The starting design is a 73-residue minibinder that lays two helices and their connecting loop against its target, a bacteriocin resistance YdeI/OmpD-like protein from Algoriphagus (the sequence may be one domain of it).

Target: MKLITEGTYRLEKFSGKGGWTYIKLPGELIKSGKAFGMMKISGSIDDYSFGGKHLLSMGNGYVFLPVAKPIRKILGKEEGDEVEIKFYQDELPDGIPQELIECLQDDPGKLELFRQLTKEEQEKWISYIYSIEDIEAKSNRIIKLLNSLS

Starting design: MTNLEFEMKGDMLIDVALDNASQFDTFEELVDFFEFLLNIGGNIAIREGLKLEAVEEIKEIKKQEYIEIIKSQ

On the binder's first helix, L4, M8 and M12 cover a hydrophobic patch made of target F36, M38, W125 and Y128, while acidic residues pair with target K53, K124, R141 and K144. The loop rests near target A68, K69 and P70, and the second helix lies across target F14, W20 and F64. All structures and effects described here come from computer prediction, not from measurement.

Each trial is compared with the baseline, the best design so far. Edited positions always belong to the binder.

What do L4->D, N20->L and Q23->V do together? L4 packs on target W125 and K144, and N20 on target P66. Q23 touches target W20 and A68 and hydrogen-bonds to R72 and the T21 backbone.

Prediction: Predicted affinity decreases sharply. The variant has no reliable pose, so its contacts cannot be read. Placing a charge against W125 and removing the glutamine's hydrogen bonds are both possible costs.

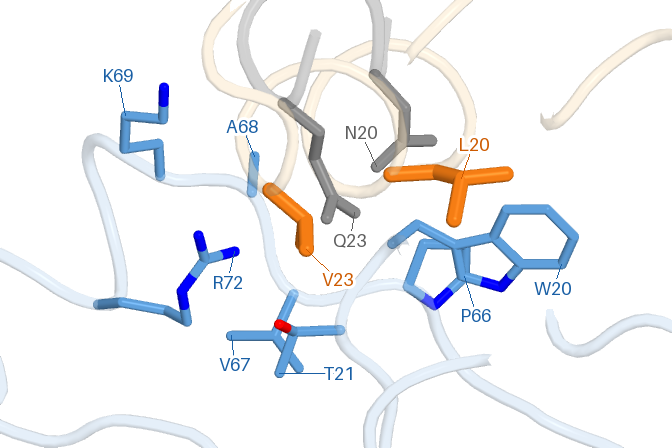
Q23->V and N20->L overlaid on the baseline pose near target W20, P66 and R72, with old side chains gray, new ones orange and target residues blue. Here and below, any dashes link polar atoms that lie close in one sampled model; a bond that most other predictions lack is treated as absent in the text.

What about Q23->N alone, which shortens the amide that reaches target W20, T21, A68 and R72?

Prediction: Predicted affinity is essentially unchanged. N23 keeps target A68 and R72, leaves W20, and bonds to the backbone of K69 instead of T21. The loop seems able to exchange one polar partner for another.

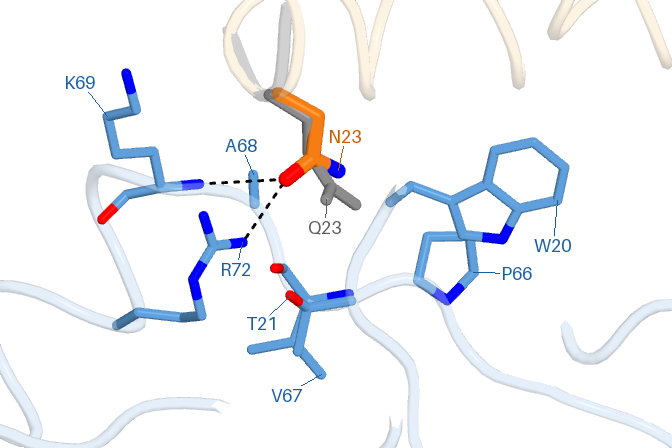
Q23->N beside target T21, A68, K69 and R72.

How does D32->E fare, lengthening an acid that packs on target K17?

Prediction: It matches the baseline in silico. E32 only grazes target K17 and G18, suggesting that close packing here adds little.

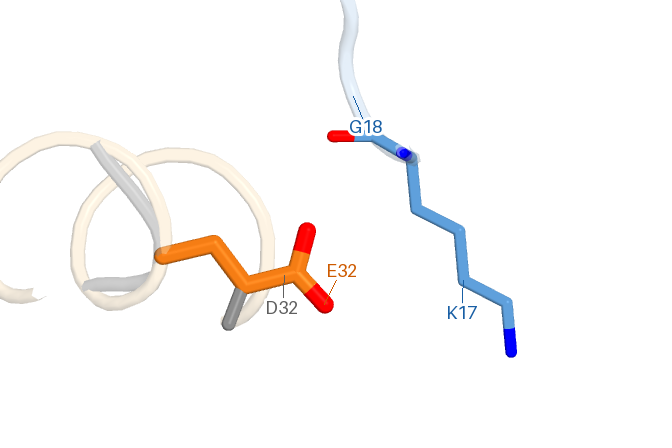
D32->E with target K17 and G18.

What follows from I44->E, on the second helix, where the isoleucine just brushes target S57?

Prediction: The variant underperforms in silico. E44 finds no lasting partner. So faint a contact hardly explains the loss, though the isoleucine may help support the binder's own fold.

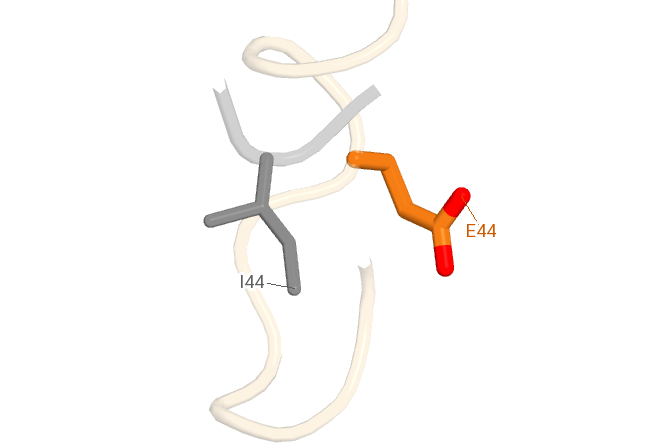
I44->E, with the old binder overlaid on the new pose and no target residue near enough to draw.

How do E7->F, V16->T and S22->D combine? E7 forms a salt bridge with target K144, V16 packs on target H54 and L56, and S22 rests on target P70.

Prediction: There is a large decrease in predicted affinity. F7 hardly reaches target K144, T16 keeps L56 but loses H54, and D22 stays on P70. Binder Q23 also loses target W20 and R72. The broken salt bridge and the more polar residue at 16 are plausible causes, but neither is tested alone.

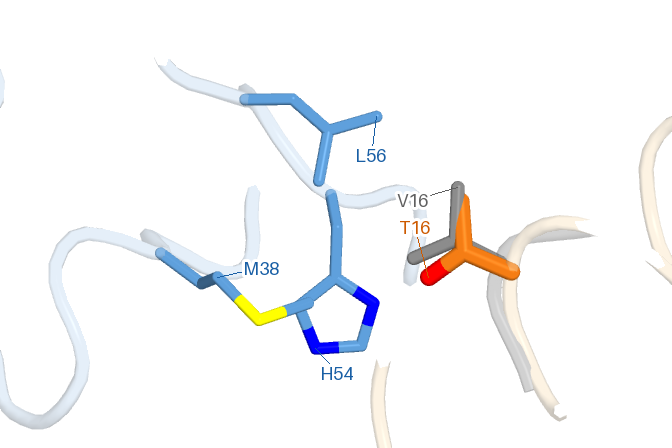
V16->T with target M38, H54 and L56.

What happens with F36->D, where the binder's phenylalanine packs among target F14, W20 and F64?

Prediction: Predicted affinity increases, and this variant becomes the baseline. D36 still touches target F14 and W20, and now hydrogen-bonds to W20 and the G18 backbone. Binder F33 gains target P66, although N20, S22 and Q23 each give up a contact. The site looks hydrophobic, yet the indole NH and the glycine-rich loop offer hydrogen bond donors, which a carboxylate can use and a phenyl ring cannot. That probably explains the gain.

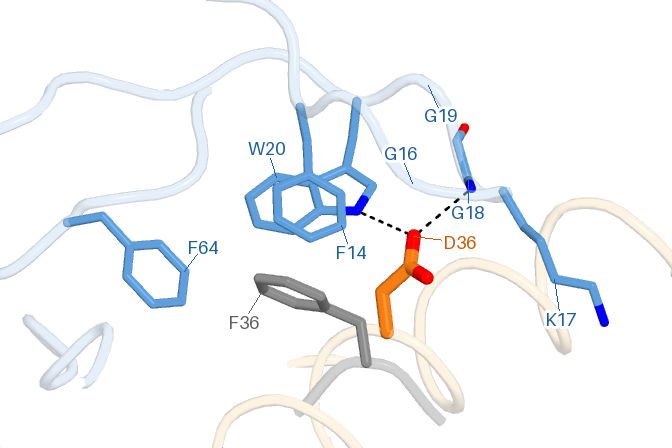
F36->D among target F14, G18, W20 and F64.

What does L4->V do to a baseline in which the leucine packs on target W125?

Prediction: Predicted affinity holds steady. V4 makes no lasting contact, and binder D25 loses its salt bridge with target K69. The leucine's packing at this end of the helix appears dispensable.

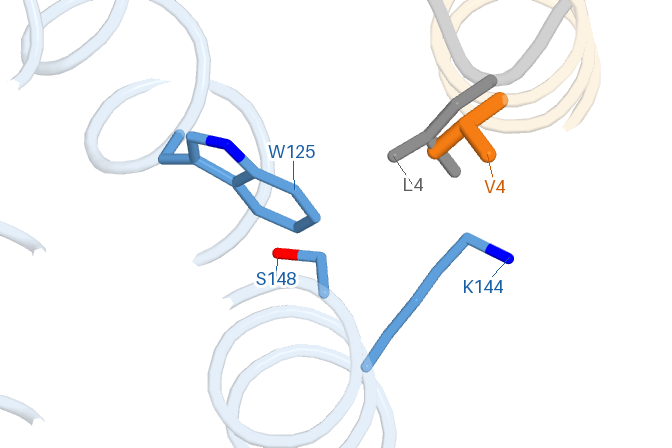
L4->V near target W125, K144 and S148.

What is the effect of L4->M, E7->M and V16->Y? The old residues respectively touch target W125, pair with target K144, and pack on target H54 and L56.

Prediction: Together they underperform in silico. Neither methionine holds on to the target. Y16 keeps H54 and L56, adds P66 and bonds to the H54 backbone, but binder D19 loses its salt bridge with target K53. The tyrosine's extra contacts may not make up for the lost charge pairs.

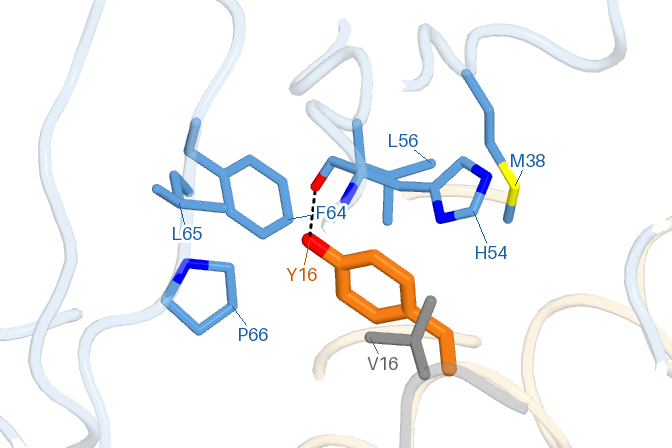
V16->Y with target H54, L56 and P66.

How does K9->I fare? The lysine packs on target F36 and M38 and hydrogen-bonds to the F36 backbone.

Prediction: Predicted affinity decreases. I9 keeps both packing partners but cannot make the hydrogen bond. That may contribute, as may isoleucine's branching next to the backbone, which suits a helix less well.

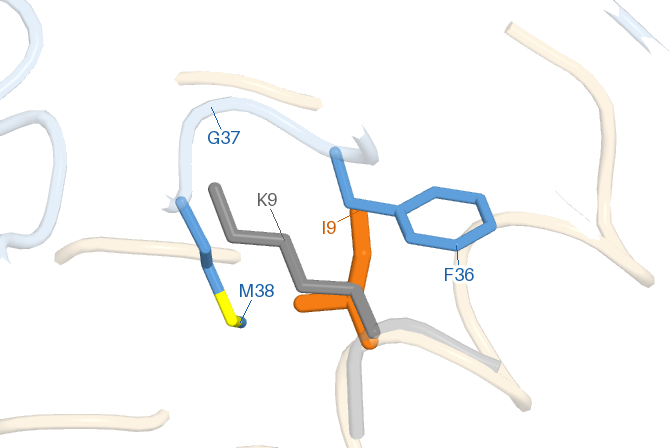
K9->I beside target F36 and M38.

What if K9->F comes with D19->R and N20->L? K9 holds target F36 and M38, D19 pairs with target K53, and N20 lightly touches target P66 and A68.

Prediction: The variant is level with the baseline in silico. F9 packs on target F36 and M38 without the hydrogen bond, R19 only skims H54 and S131, and L20 has no stable partner. Binder L37 gains target W20 and L56. New packing may offset the losses, so neither the bond at 9 nor the salt bridge at 19 is indispensable in this combination.

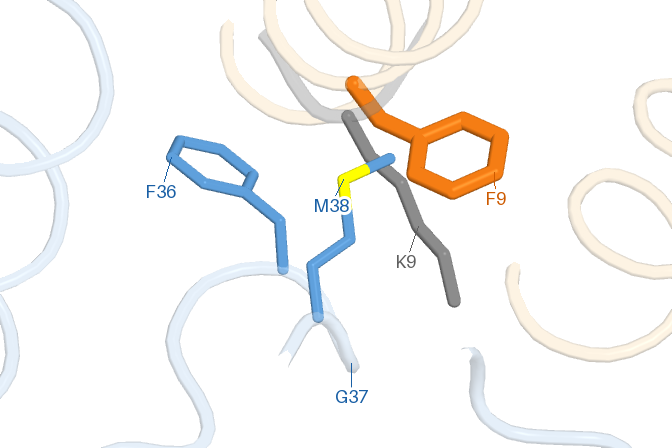
K9->F beside target F36 and M38.

What comes of K9->M, E35->D and I40->G? Besides the lysine's hold on target F36 and M38, these edits affect E35's salt bridge with target K17 and I40's packing on target F14, W20, M58 and F64.

Prediction: A decrease in predicted affinity follows. M9 keeps only its packing on target F36, D35 loses K17, and G40 is barely within reach of M58. Glycine leaves a hydrophobic surface uncovered and tends to loosen helices, making it a likely contributor, though all three edits shed contacts.

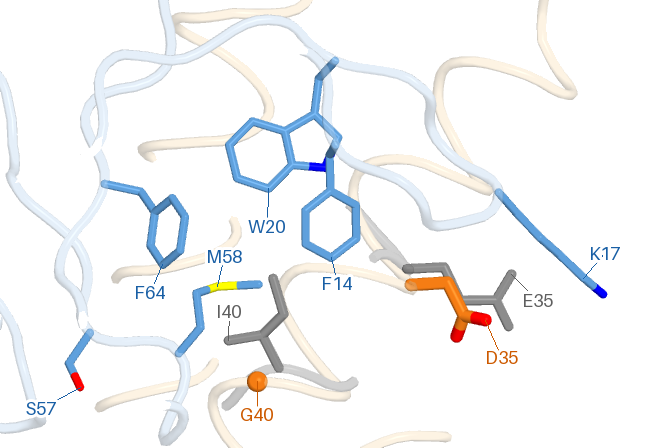
I40->G and E35->D with target F14, K17, W20, M58 and F64.

How does K9->R compare, putting another basic residue where lysine meets target F36 and M38?

Prediction: Predicted affinity stays about the same. R9 loses target M38 but both packs on F36 and bonds to its backbone. A long chain ending in a hydrogen bond donor seems to do the lysine's job.

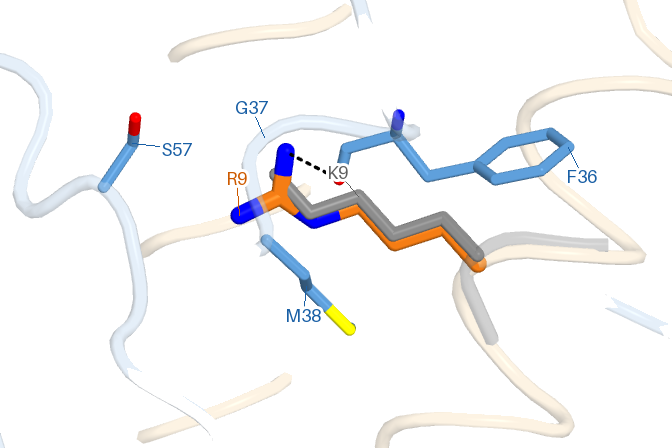
K9->R near target F36, G37 and M38.

What does D15->M do, given that the aspartate packs on target I132 and pairs with target R141?

Prediction: In silico, the two designs are comparable. M15 gives up the salt bridge and packs on target S131 and I132, while binder M12 also reaches S131. Packing apparently can stand in for the charge pair here.

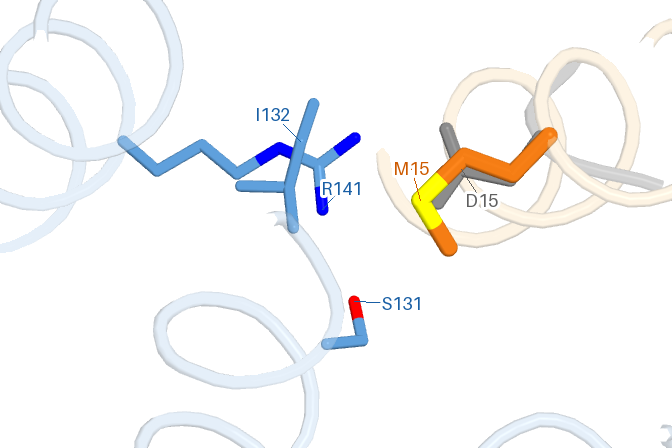
D15->M with target S131, I132 and R141.

What about F33->Y, adding a hydroxyl to the ring that lies against target W20 and P66?

Prediction: The tyrosine underperforms in silico. It keeps target W20 but loses P66, and binder Q23 loses its bond to target R72. A new salt bridge from binder D32 to target K17 does not compensate. The hydroxyl may fit poorly in this nonpolar space.

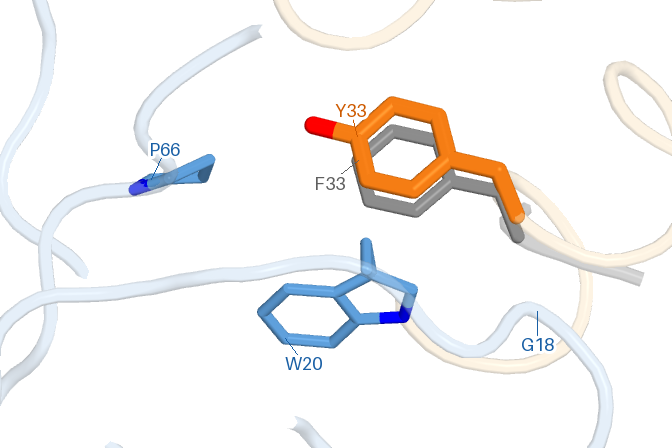
F33->Y with target G18, W20 and P66.

How do Q23->K, D32->N and F34->L act together? Q23 packs on target A68 and K69 and bonds to R72, D32 touches target K17, and F34 has no regular contact with the target.

Prediction: The variant outperforms the baseline in silico, and all three edits are carried forward. K23 and L34 make no lasting target contact, and N32 stays on K17. The new contacts are nearby: binder N20 packs on target A68, binder S22 on target P70, and the backbone of binder F24 bonds to target K69. The loop may be seated better, but no single edit can be credited.

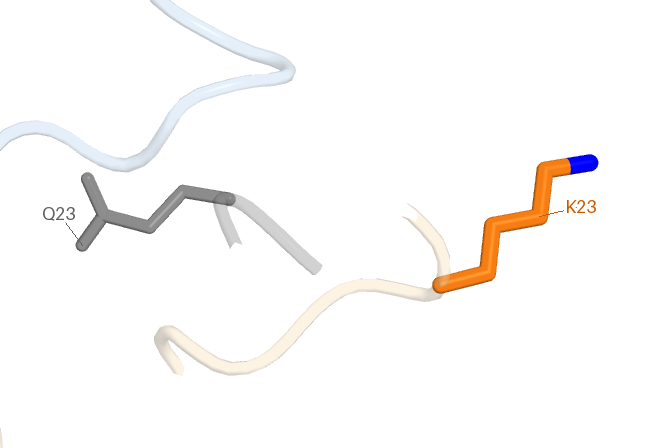
Q23->K, with the old binder overlaid on the new pose and no target residue near enough to draw.

What does K9->R do in this baseline, where the lysine packs on target F36 and bonds to its backbone?

Prediction: Again, predicted affinity hardly moves. R9 reproduces both interactions, supporting the idea that the two basic residues are interchangeable here.

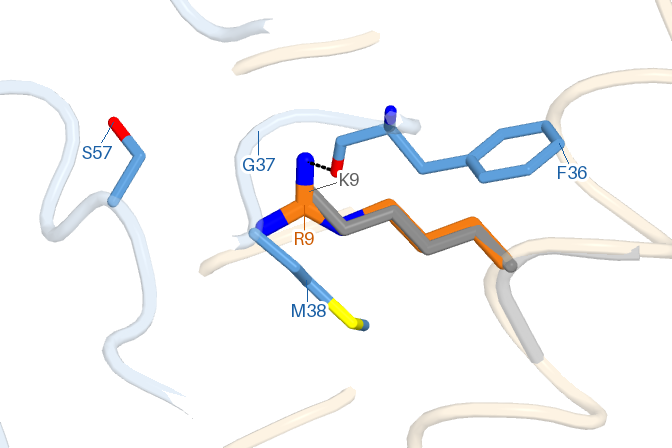
K9->R with target F36, M38 and S57.

And what does K9->T do to those same contacts with target F36?

Prediction: Predicted affinity decreases steeply. T9 only grazes target F36 and M38. Binder E7 loses target K144, which pairs with binder D11 instead and lies close to the like-charged binder K62. The loop contacts of binder S22 and F24 also disappear. Threonine is short and branched like isoleucine, and may be unable to hold the first helix in position.

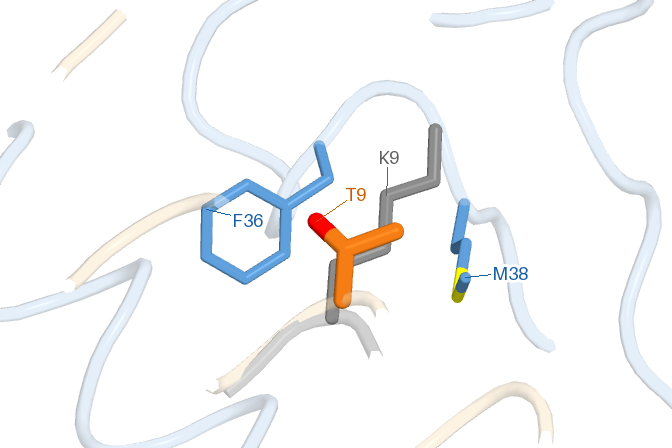
K9->T beside target F36 and M38.

What results from K23->P, F24->D and R47->K? K23 has no steady partner, F24 bonds through its backbone to target K69, and R47 bonds to the backbone of target G59.

Prediction: There is no appreciable change in predicted affinity. P23 stays clear of the target, D24 keeps the backbone bond and adds a salt bridge with target K73, and K47 still reaches G59. The added pair may be too exposed to contribute much, or the other edits may offset it.

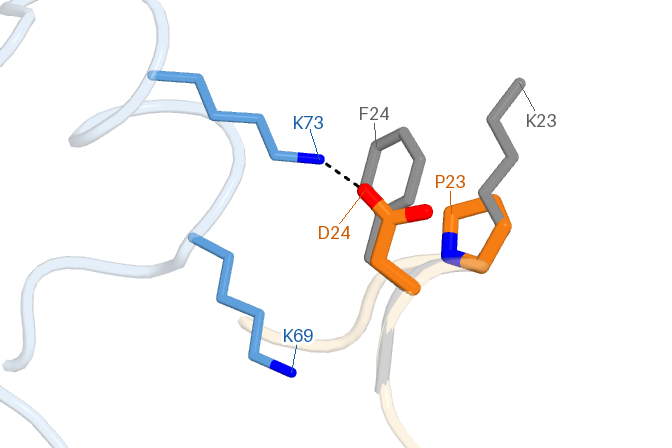
F24->D and K23->P near target K69 and K73.

How do V16->S, D25->N and E29->Q fare? V16 packs on target H54, while D25 and E29 both form salt bridges with target K69.

Prediction: This combination underperforms in silico. S16 only brushes target L56 and P66, both amides lose K69, and the backbone bond from binder F24 goes too. Neutralizing the acids probably releases the lysine, although the smaller residue at 16 may share the cost.

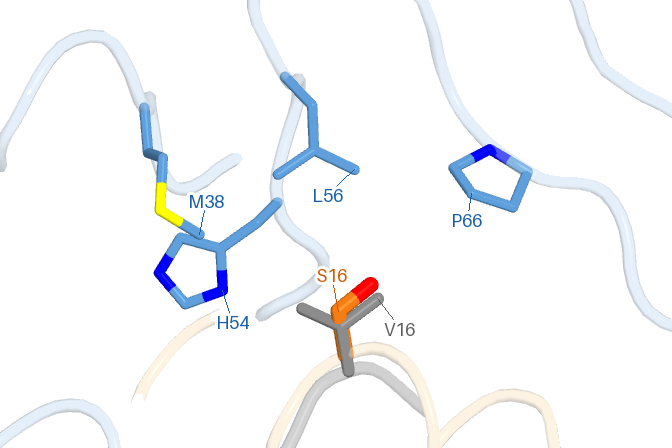
V16->S near target H54, L56 and P66.

The best design overall carries F36->D, Q23->K, D32->N and F34->L. It outperforms the starting design in silico by a wide margin, and its interface is predicted with confidence.

Final design: MTNLEFEMKGDMLIDVALDNASKFDTFEELVNFLEDLLNIGGNIAIREGLKLEAVEEIKEIKKQEYIEIIKSQ

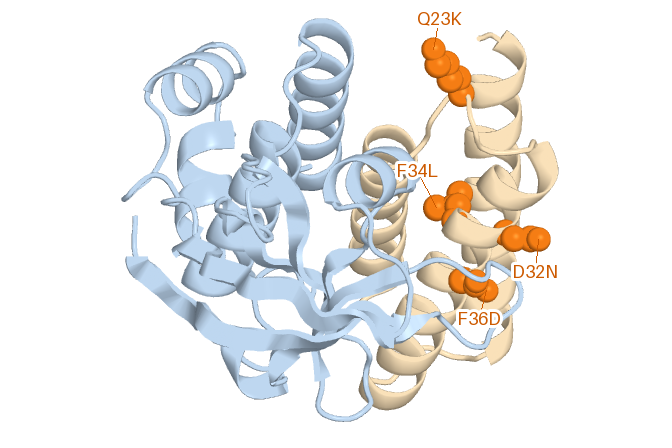
The whole final complex, with the target pale blue, the binder pale orange and the side chains that differ from the start as orange spheres.

The predictions favor a binder that covers two hydrophobic patches and meets the polar groups at their edges. On the first helix, M8 and M12 pack on the patch around target F36 and Y128, though neither was varied. Position 9 does well with lysine or arginine, which reach the backbone of target F36, and poorly with branched isoleucine or threonine. Valine at 16 and glutamate at 7 are reasonable to keep, with the caveat that they were only replaced alongside other edits.

On the second helix, the predictions favor aspartate at 36, hydrogen-bonded to target W20 and the G18 backbone, with hydrophobic residues around it: phenylalanine at 33, leucine at 37 and isoleucine at 40. Tyrosine at 33 and glutamate at 44 are disfavored, as are combinations that put glycine at 40 or remove the acids at 25 and 29 from target K69. Positions 4, 15, 23 and 32 accept some variation, and an extra contact or salt bridge does not by itself promise higher predicted affinity.